The site considered here on phosphatidylethanolamine-binding protein posed a mixed chemical problem. Built largely from loops, it placed prolines, phenylalanines and histidines beside flexible, positively charged side chains, so a binder had to cover nonpolar surface without leaving polar groups unpaired.

The target sequence was: MSSTAFADGASIPRRYTCDGENVSPPLDFDGVPGDAAELVVLVEDPDAPHGTFVHWVVWGIDPHETALGTGELPSGAEQGRNSFGKRGYGGPCPPKGKSHRYVFSVLAADAKPTLPQGASADDVKRALTGHTAAYGTLTGRYGR

The starting antibody Fv was: VH: QITLKESGPTLVKPTQTLTLTCTFSGFSLDDGMVYVSWIRQPPGKALEWLASIDSNDVKFYNPSLKSRLTVTKDTSKNQVVLTMTNMDPVDTATYYCARDDDSGFDYWGQGTLVTVSS VL: DIQMTQSPSSLSTSVGDRVTITCRASQDIKNRLAWYQQKPGKAPKLLIYDATSLHSGVASRFSGSGSGTDFTFTISSLQPEDVATYFCQQRFSTHYTFGQGTKLEIK

Computed backbone of the complex, before any changes:
Amino acid sequence: MSSTAFADGASIPRRYTCDGENVSPPLDFDGVPGDAAELVVLVEDPDAPHGTFVHWVVWGIDPHETALGTGELPSGAEQGRNSFGKRGYGGPCPPKGKSHRYVFSVLAADAKPTLPQGASADDVKRALTGHTAAYGTLTGRYGR
Amino acid sequence: QITLKESGPTLVKPTQTLTLTCTFSGFSLDDGMVYVSWIRQPPGKALEWLASIDSNDVKFYNPSLKSRLTVTKDTSKNQVVLTMTNMDPVDTATYYCARDDDSGFDYWGQGTLVTVSS
Amino acid sequence: DIQMTQSPSSLSTSVGDRVTITCRASQDIKNRLAWYQQKPGKAPKLLIYDATSLHSGVASRFSGSGSGTDFTFTISSLQPEDVATYFCQQRFSTHYTFGQGTKLEIK
Repeated sequence: MSSTAFADGASIPRRYTCDGENVSPPLDFDGVPGDAAELVVLVEDPDAPHGTFVHWVVWGIDPHETALGTGELPSGAEQGRNSFGKRGYGGPCPPKGKSHRYVFSVLAADAKPTLPQGASADDVKRALTGHTAAYGTLTGRYGR
Repeated sequence: QITLKESGPTLVKPTQTLTLTCTFSGFSLDDGMVYVSWIRQPPGKALEWLASIDSNDVKFYNPSLKSRLTVTKDTSKNQVVLTMTNMDPVDTATYYCARDDDSGFDYWGQGTLVTVSS
Repeated sequence: DIQMTQSPSSLSTSVGDRVTITCRASQDIKNRLAWYQQKPGKAPKLLIYDATSLHSGVASRFSGSGSGTDFTFTISSLQPEDVATYFCQQRFSTHYTFGQGTKLEIK
């Protein structure tokens, strides 16, 4: 997984954070296995209080999708409930004076999970147990 | 300068509801994912985390106590309020509020001793 | 819940000595561990976060090490002002838990 907006380990542009437009960054997928049934995208902050904070949960992405544009969601994809209590993307928003990591993950599932609307990241991970054919990450940082 | 201070009753009777207020300054709950947490410590015993709340009303409760706990905030007054129902003598403790940095509890109030006795 | 077990429960040693306190988690918590100092009648003070990182303004004689389930807190040369109770805290799960504490005294 990569992004045209930032390099792995680099700063996430303000546009994609709570200090800007608060929209999802563009994402590029590469190396998806031919036996993938769908793609799942997660955005997680492992540095947050009270464990890992979930910024974005997406499933049902066509495994032939090579990219997501800024703020775009493919037809047929579903969004889960993030740790803000909302469906969709919530951008990086670390405490002032702190910098956090934001891990973007793409998982290629070999079977389509059955998930309710508003499913959590934990629900999605549980549904993918034993069904993840490939995995990729992109890590960005943001400090306020 | 960041400060927090606990206020409320110091003596309650068994079965009563405890209400404690944390008043803070030097930071705002409007400034991103900042948590204020409640922690208690019975005399001579370990610290026990009770509840946390952030600017977005994201709340966490100690699972063993969650049926008795409610945490709320008043952002305009820089206040967080803890309510704990059905108090018992085993709930006698010093109650602290603290700011939850992503690293830890970096600023604490002085604490208030709450005694539960008939 | 993730149980945090500290060792020893109390310790008496001399000024200038090296002090070592351990903390064991009941499951893997990665590096999400903090150490606190609490003096009598006072609120706890954060010393170490993320197992090894020194909090701002904390003396360099304090240090932490470990990851996973086994963690160590060290005072390289004990000073008189270090008499306190020390607590570890896991910050890995949504439910924070603390160790029972280690009371440190000077002989």

All structures and outcomes were computed, and no assay stood behind any comparison. Numbering ran sequentially along each chain; binder residues are marked heavy or light, and all others belong to the target.

The first variant combined heavy p.Asp31Asn and p.Asp102Glu with light p.Phe92Leu and p.Ser93Asp. Heavy Asp31 and Asp102 had formed salt bridges with target Lys96 and Lys98, respectively, while both light residues had grazed Gly51. Carrying these mutations, the binder was predicted to bind far worse than the starting design. No reliable pose emerged, so disturbed charge pairing was only a possible explanation.

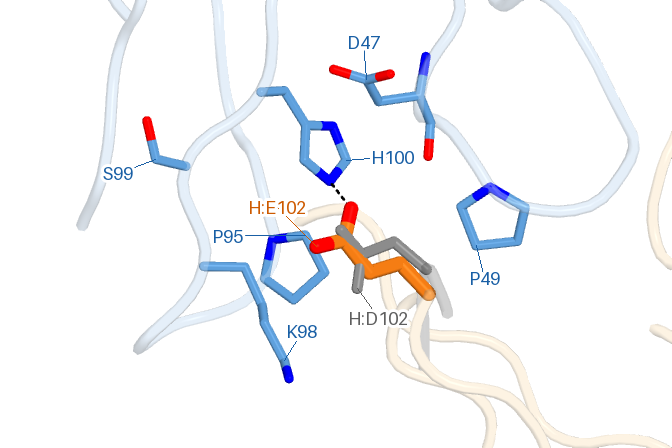
Heavy p.Asp102Glu near target Pro95, Lys98 and His100, with the old side chain gray, the new one orange and target residues blue. In every panel, a dashed line is a polar contact in that particular model; the text goes by what most predictions agree on, which may be fewer bonds.

The next variant joined heavy p.Asp101Gln to light p.Arg91Val, p.Ser93Leu and p.Tyr96Met. Heavy Asp101 had paired with Lys98, light Tyr96 had packed against His50 and hydrogen-bonded to its backbone, and the other two had made marginal contacts. Once these mutations were made, the predicted interaction was undermined. The complex could not be modelled confidently, and no single mutation could be blamed.

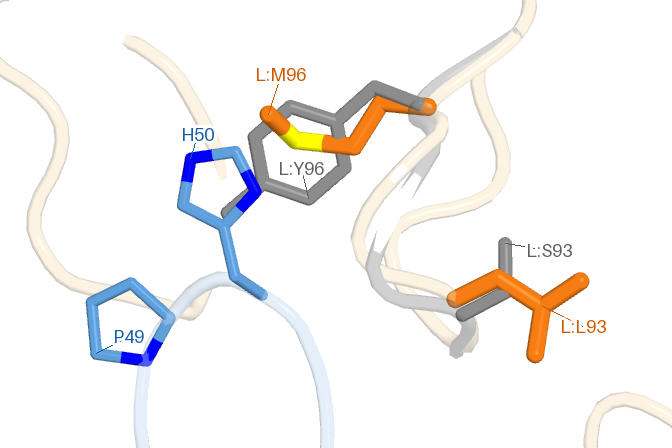
Light p.Ser93Leu and p.Tyr96Met, superimposed on the earlier pose, with target Pro49 and His50.

Heavy p.Asp31Tyr replaced the partner of Lys96, and heavy p.Ser37Thr altered a residue at the edge of His50. Judged against the running best, still the starting design, this variant's predicted hold was looser. Its placement was uncertain, although the inability of tyrosine to form a salt bridge may have contributed.

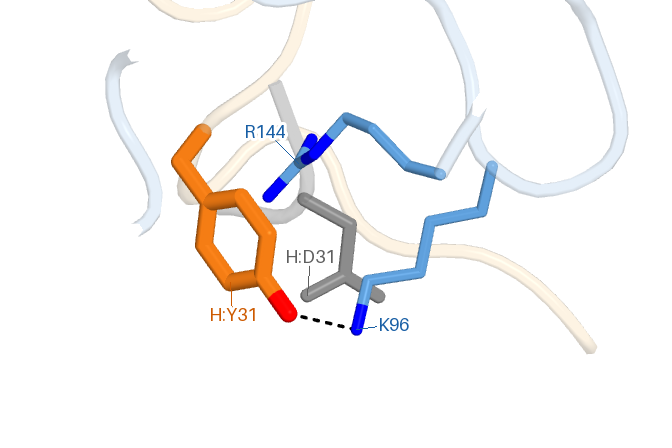
Heavy p.Asp31Tyr beside target Lys96 and Arg144.

Heavy p.Asn56Phe and p.Ser103Gly changed an asparagine lying against Phe84 and a serine that had brushed Lys98. The computed consequence for complex formation was a gain, and both were carried forward. Heavy Phe56 reached Cys93 as well as Phe84, whereas heavy Gly103 made no persistent contact and heavy Asp102 lost its salt bridge. An aromatic ring plausibly suited this nonpolar patch better than an amide, though the two mutations were not separated.

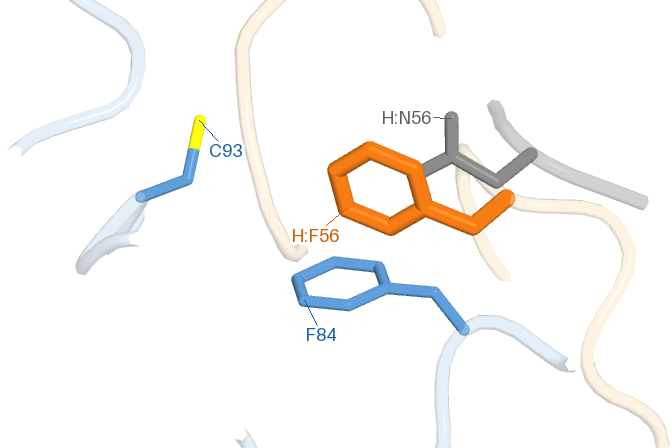
Heavy p.Asn56Phe beside target Phe84 and Cys93.

Heavy p.Phe56Leu then replaced that ring on Phe84 and Cys93, together with heavy p.Asp54Glu at the fringe of Phe53. Carrying this pair, the binder was expected to bind worse than the running best. Heavy Leu56 kept Phe84 but lost Cys93, and heavy Glu54 found no stable partner. Leucine may have been too small to span the patch.

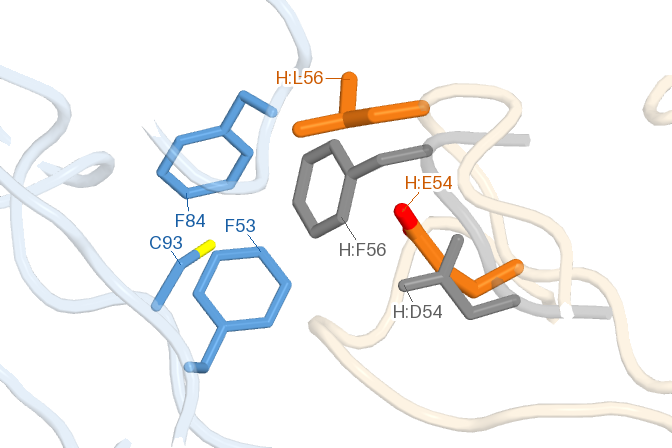
Heavy p.Phe56Leu and p.Asp54Glu with target Phe53, Phe84 and Cys93.

Heavy p.Met33Leu altered a residue that had touched Ala48 and Phe53 and shared a backbone hydrogen bond with Cys93; heavy p.Phe60Tyr altered a ring against His50. Once both were made, the modelled interaction was strengthened, giving a new running best. Heavy Leu33 retained Phe53 and the backbone bond, and heavy Tyr60 stayed against His50. Contact with Ala48 was lost, as was that of heavy Val34 with Pro95, so the contacts did not explain the gain.

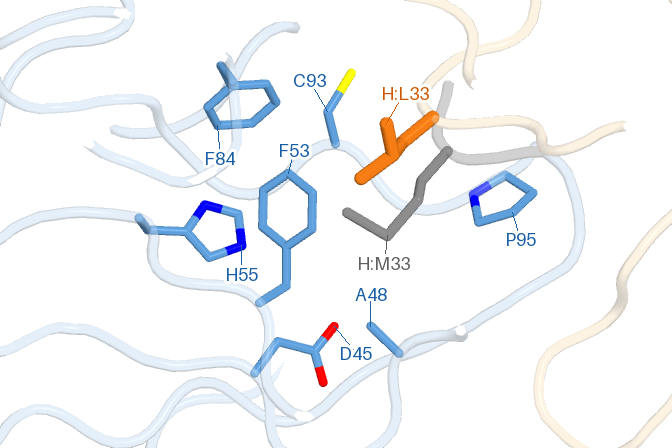
Heavy p.Met33Leu among target Ala48, Phe53, Cys93 and Pro95.

Light p.Arg91Tyr, made alone, replaced an arginine that had only skimmed Pro49. Judged against the running best, the variant's predicted hold was far looser, and no dependable pose was obtained. So faint a contact could hardly account for the loss; the arginine may instead have supported the neighbouring binder loops or their charge balance.

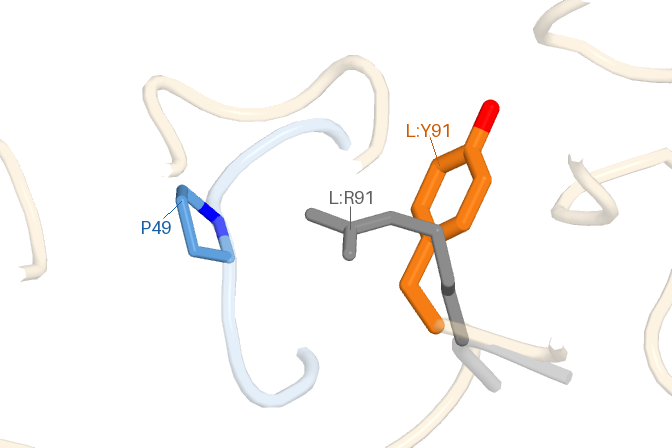
Light p.Arg91Tyr, superimposed on the earlier pose, with target Pro49.

Heavy p.Leu33Met and p.Asp100Thr were combined with light p.Thr94Ser and p.Tyr96Phe. The heavy residues had rested on Phe53 and Pro49, respectively, and both light residues had hydrogen-bonded with His50. For complex formation, the predicted result was a gain, and all four were retained. The restored heavy Met33 spread across Ala48, Pro49, Phe53, Pro94 and Pro95, while heavy Thr100 scarcely met Pro49. Light Ser94 kept its backbone bond, and light Phe96 still packed against His50 without the hydrogen bond. Heavy Asp31 gained a salt bridge to Arg144, and Lys98 switched from heavy Asp101 to heavy Asp102. Broader packing and rearranged charge pairs may both have helped.

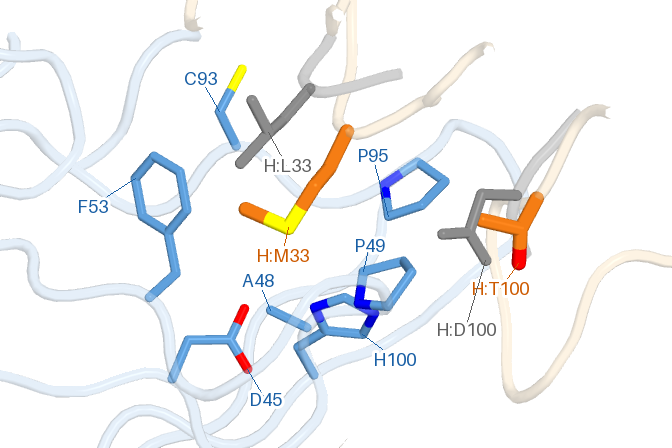
Heavy p.Leu33Met and p.Asp100Thr with target Ala48, Pro49, Phe53 and Pro95.

Heavy p.Asp31Gly replaced the partner of Lys96 and Arg144, while heavy p.Thr100Asn changed a marginal neighbour of Pro49. Carrying both, the binder was predicted to bind far worse than the running best. Heavy Asn100 gained a hydrogen bond to the Pro49 backbone, but heavy Gly31 merely grazed Arg144, and heavy Asp102 lost its bridge to Lys98. The missing charge pairs probably outweighed the new bond.

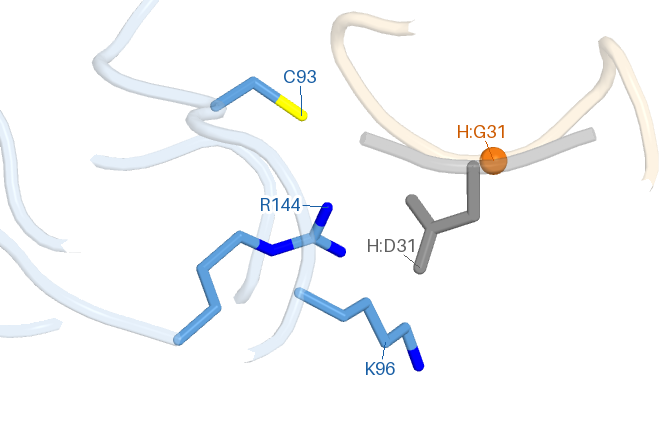
Heavy p.Asp31Gly with target Cys93, Lys96 and Arg144.

Heavy p.Phe56Pro replaced a ring now covering Phe53, Phe84 and Cys93, and light p.Phe92Tyr modified one bordering Gly51 and Thr52. Once these were made, the computed interaction was severely undermined. Light Tyr92 remained peripheral, whereas heavy Pro56 kept only Phe84, and the bridge from heavy Asp31 to Arg144 disappeared. Proline likely covered too little surface and may have constrained the loop.

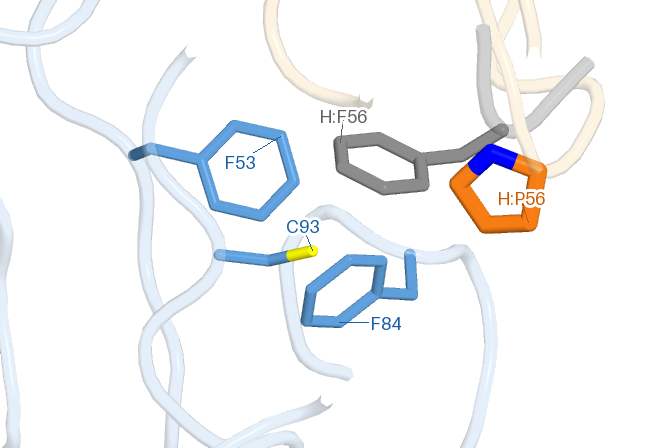
Heavy p.Phe56Pro beside target Phe53, Phe84 and Cys93.

Heavy p.Phe56Pro recurred with heavy p.Asp54Phe and light p.Ser94Thr and p.Phe96Leu. The heavy residues had lain on or beside the Phe53 patch, and the light residues had engaged His50. Against the running best, this variant's modelled hold was much looser. Heavy Phe54 packed against Phe53 and Phe84, but heavy Pro56 hardly reached Phe84; light Leu96 stayed on His50, but light Thr94 lacked the backbone bond. The relocated ring apparently could not offset the other changes.

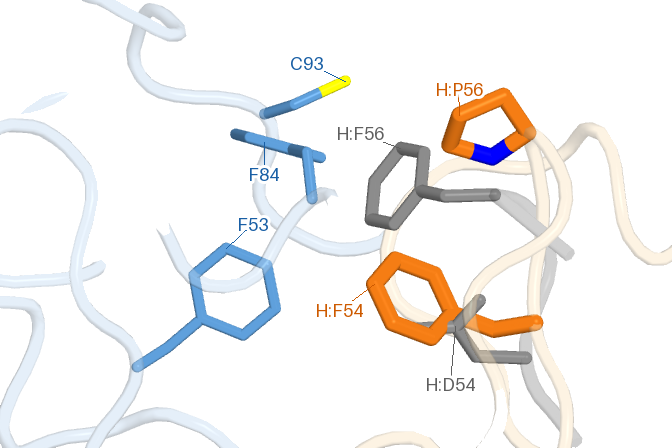
Heavy p.Phe56Pro and p.Asp54Phe with target Phe53, Phe84 and Cys93.

Heavy p.Tyr35Thr changed a ring resting on Pro49 and His50, and light p.Ser93Thr a residue skirting His50 and Gly51. The predicted effect on complex formation was a loss. Heavy Thr35 retained only glancing contacts and light Thr93 no steady ones, although heavy Asp101 regained its bridge to Lys98. Threonine was probably too short to cover this target loop.

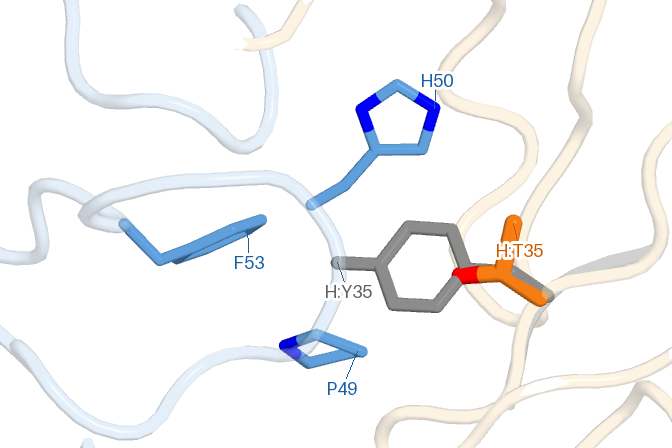
Heavy p.Tyr35Thr with target Pro49, His50 and Phe53.

Heavy p.Asp54Asn, made alone, neutralized a residue in faint contact with Phe53. Carrying it, the binder was predicted to bind better than the running best, which it replaced. Heavy Asn54 remained marginal, but heavy Met33 shifted from Ala48 and Pro49 to Phe84, heavy Val34 regained Pro95, and heavy Asp102 exchanged its salt bridge for a hydrogen bond to His100. An amide may have been easier than a carboxylate to accommodate beside nonpolar surface.

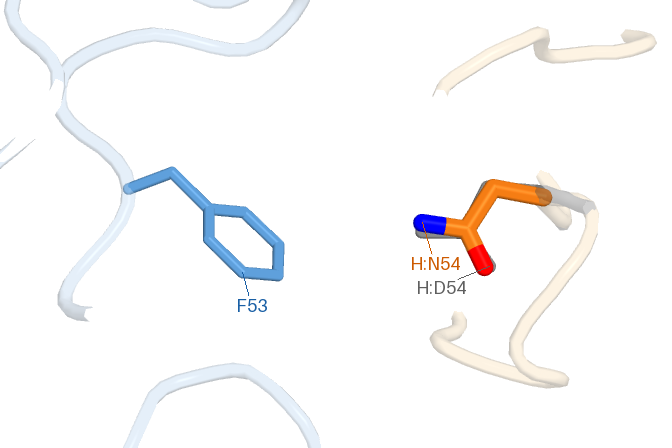
Heavy p.Asp54Asn beside target Phe53.

Heavy p.Met33Ile altered a side chain spanning Phe53, Phe84, Pro94 and Pro95, while light p.Arg91Leu altered one grazing Ala48, Pro49 and Gly51. Once both were made, the predicted interaction was weakened. Heavy Ile33 packed against both phenylalanines and Cys93 but lost the prolines, and light Leu91 stayed peripheral. Either the shorter, branched side chain or the missing arginine could have been responsible.

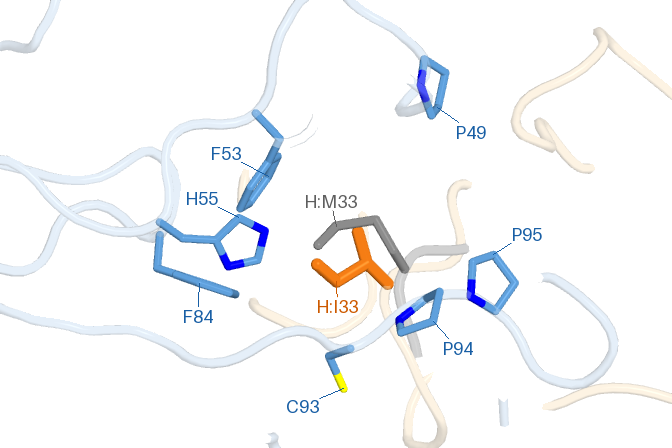
Heavy p.Met33Ile among target Phe53, Phe84, Cys93, Pro94 and Pro95.

The best design overall carried heavy p.Asp54Asn, p.Asn56Phe, p.Phe60Tyr, p.Asp100Thr and p.Ser103Gly with light p.Thr94Ser and p.Tyr96Phe. Its interface was modelled confidently, and it was predicted to bind far better than the start.

Its sequence was: VH: QITLKESGPTLVKPTQTLTLTCTFSGFSLDDGMVYVSWIRQPPGKALEWLASINSFDVKYYNPSLKSRLTVTKDTSKNQVVLTMTNMDPVDTATYYCARTDDGGFDYWGQGTLVTVSS VL: DIQMTQSPSSLSTSVGDRVTITCRASQDIKNRLAWYQQKPGKAPKLLIYDATSLHSGVASRFSGSGSGTDFTFTISSLQPEDVATYFCQQRFSSHFTFGQGTKLEIK

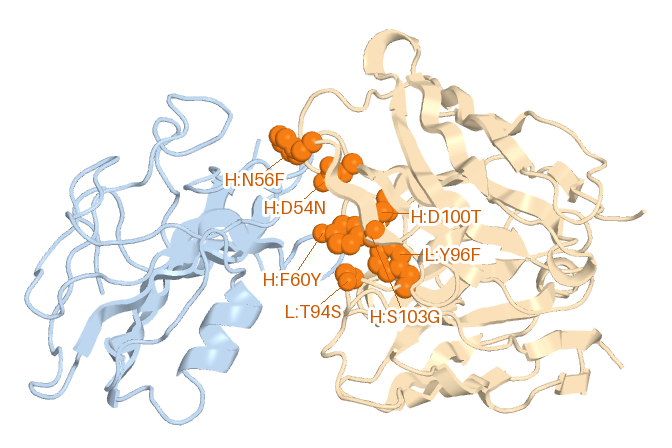
The whole final complex, with the target pale blue, the binder pale orange and side chains differing from the start as orange spheres.

Taken together, the predictions favored nonpolar cover over target Phe53, Phe84 and Cys93 to Pro95, supplied by an aromatic ring at heavy 56 and a flexible methionine at heavy 33, where leucine was also tolerated. Beside this patch, they preferred a neutral amide at heavy 54. Around target Pro49 and His50, they favored rings at heavy 35, 49 and 60 and light 96, with hydrogen bonds from heavy Ser52 and the backbone of light 94. The basic edge was best met by aspartates, heavy 31 facing Lys96 and Arg144 and heavy 102 facing Lys98 and His100. The predictions disfavored replacing light Arg91 and, on the evidence of combined mutations only, removing the charge at heavy 31 or shrinking the rings at heavy 35 and 56.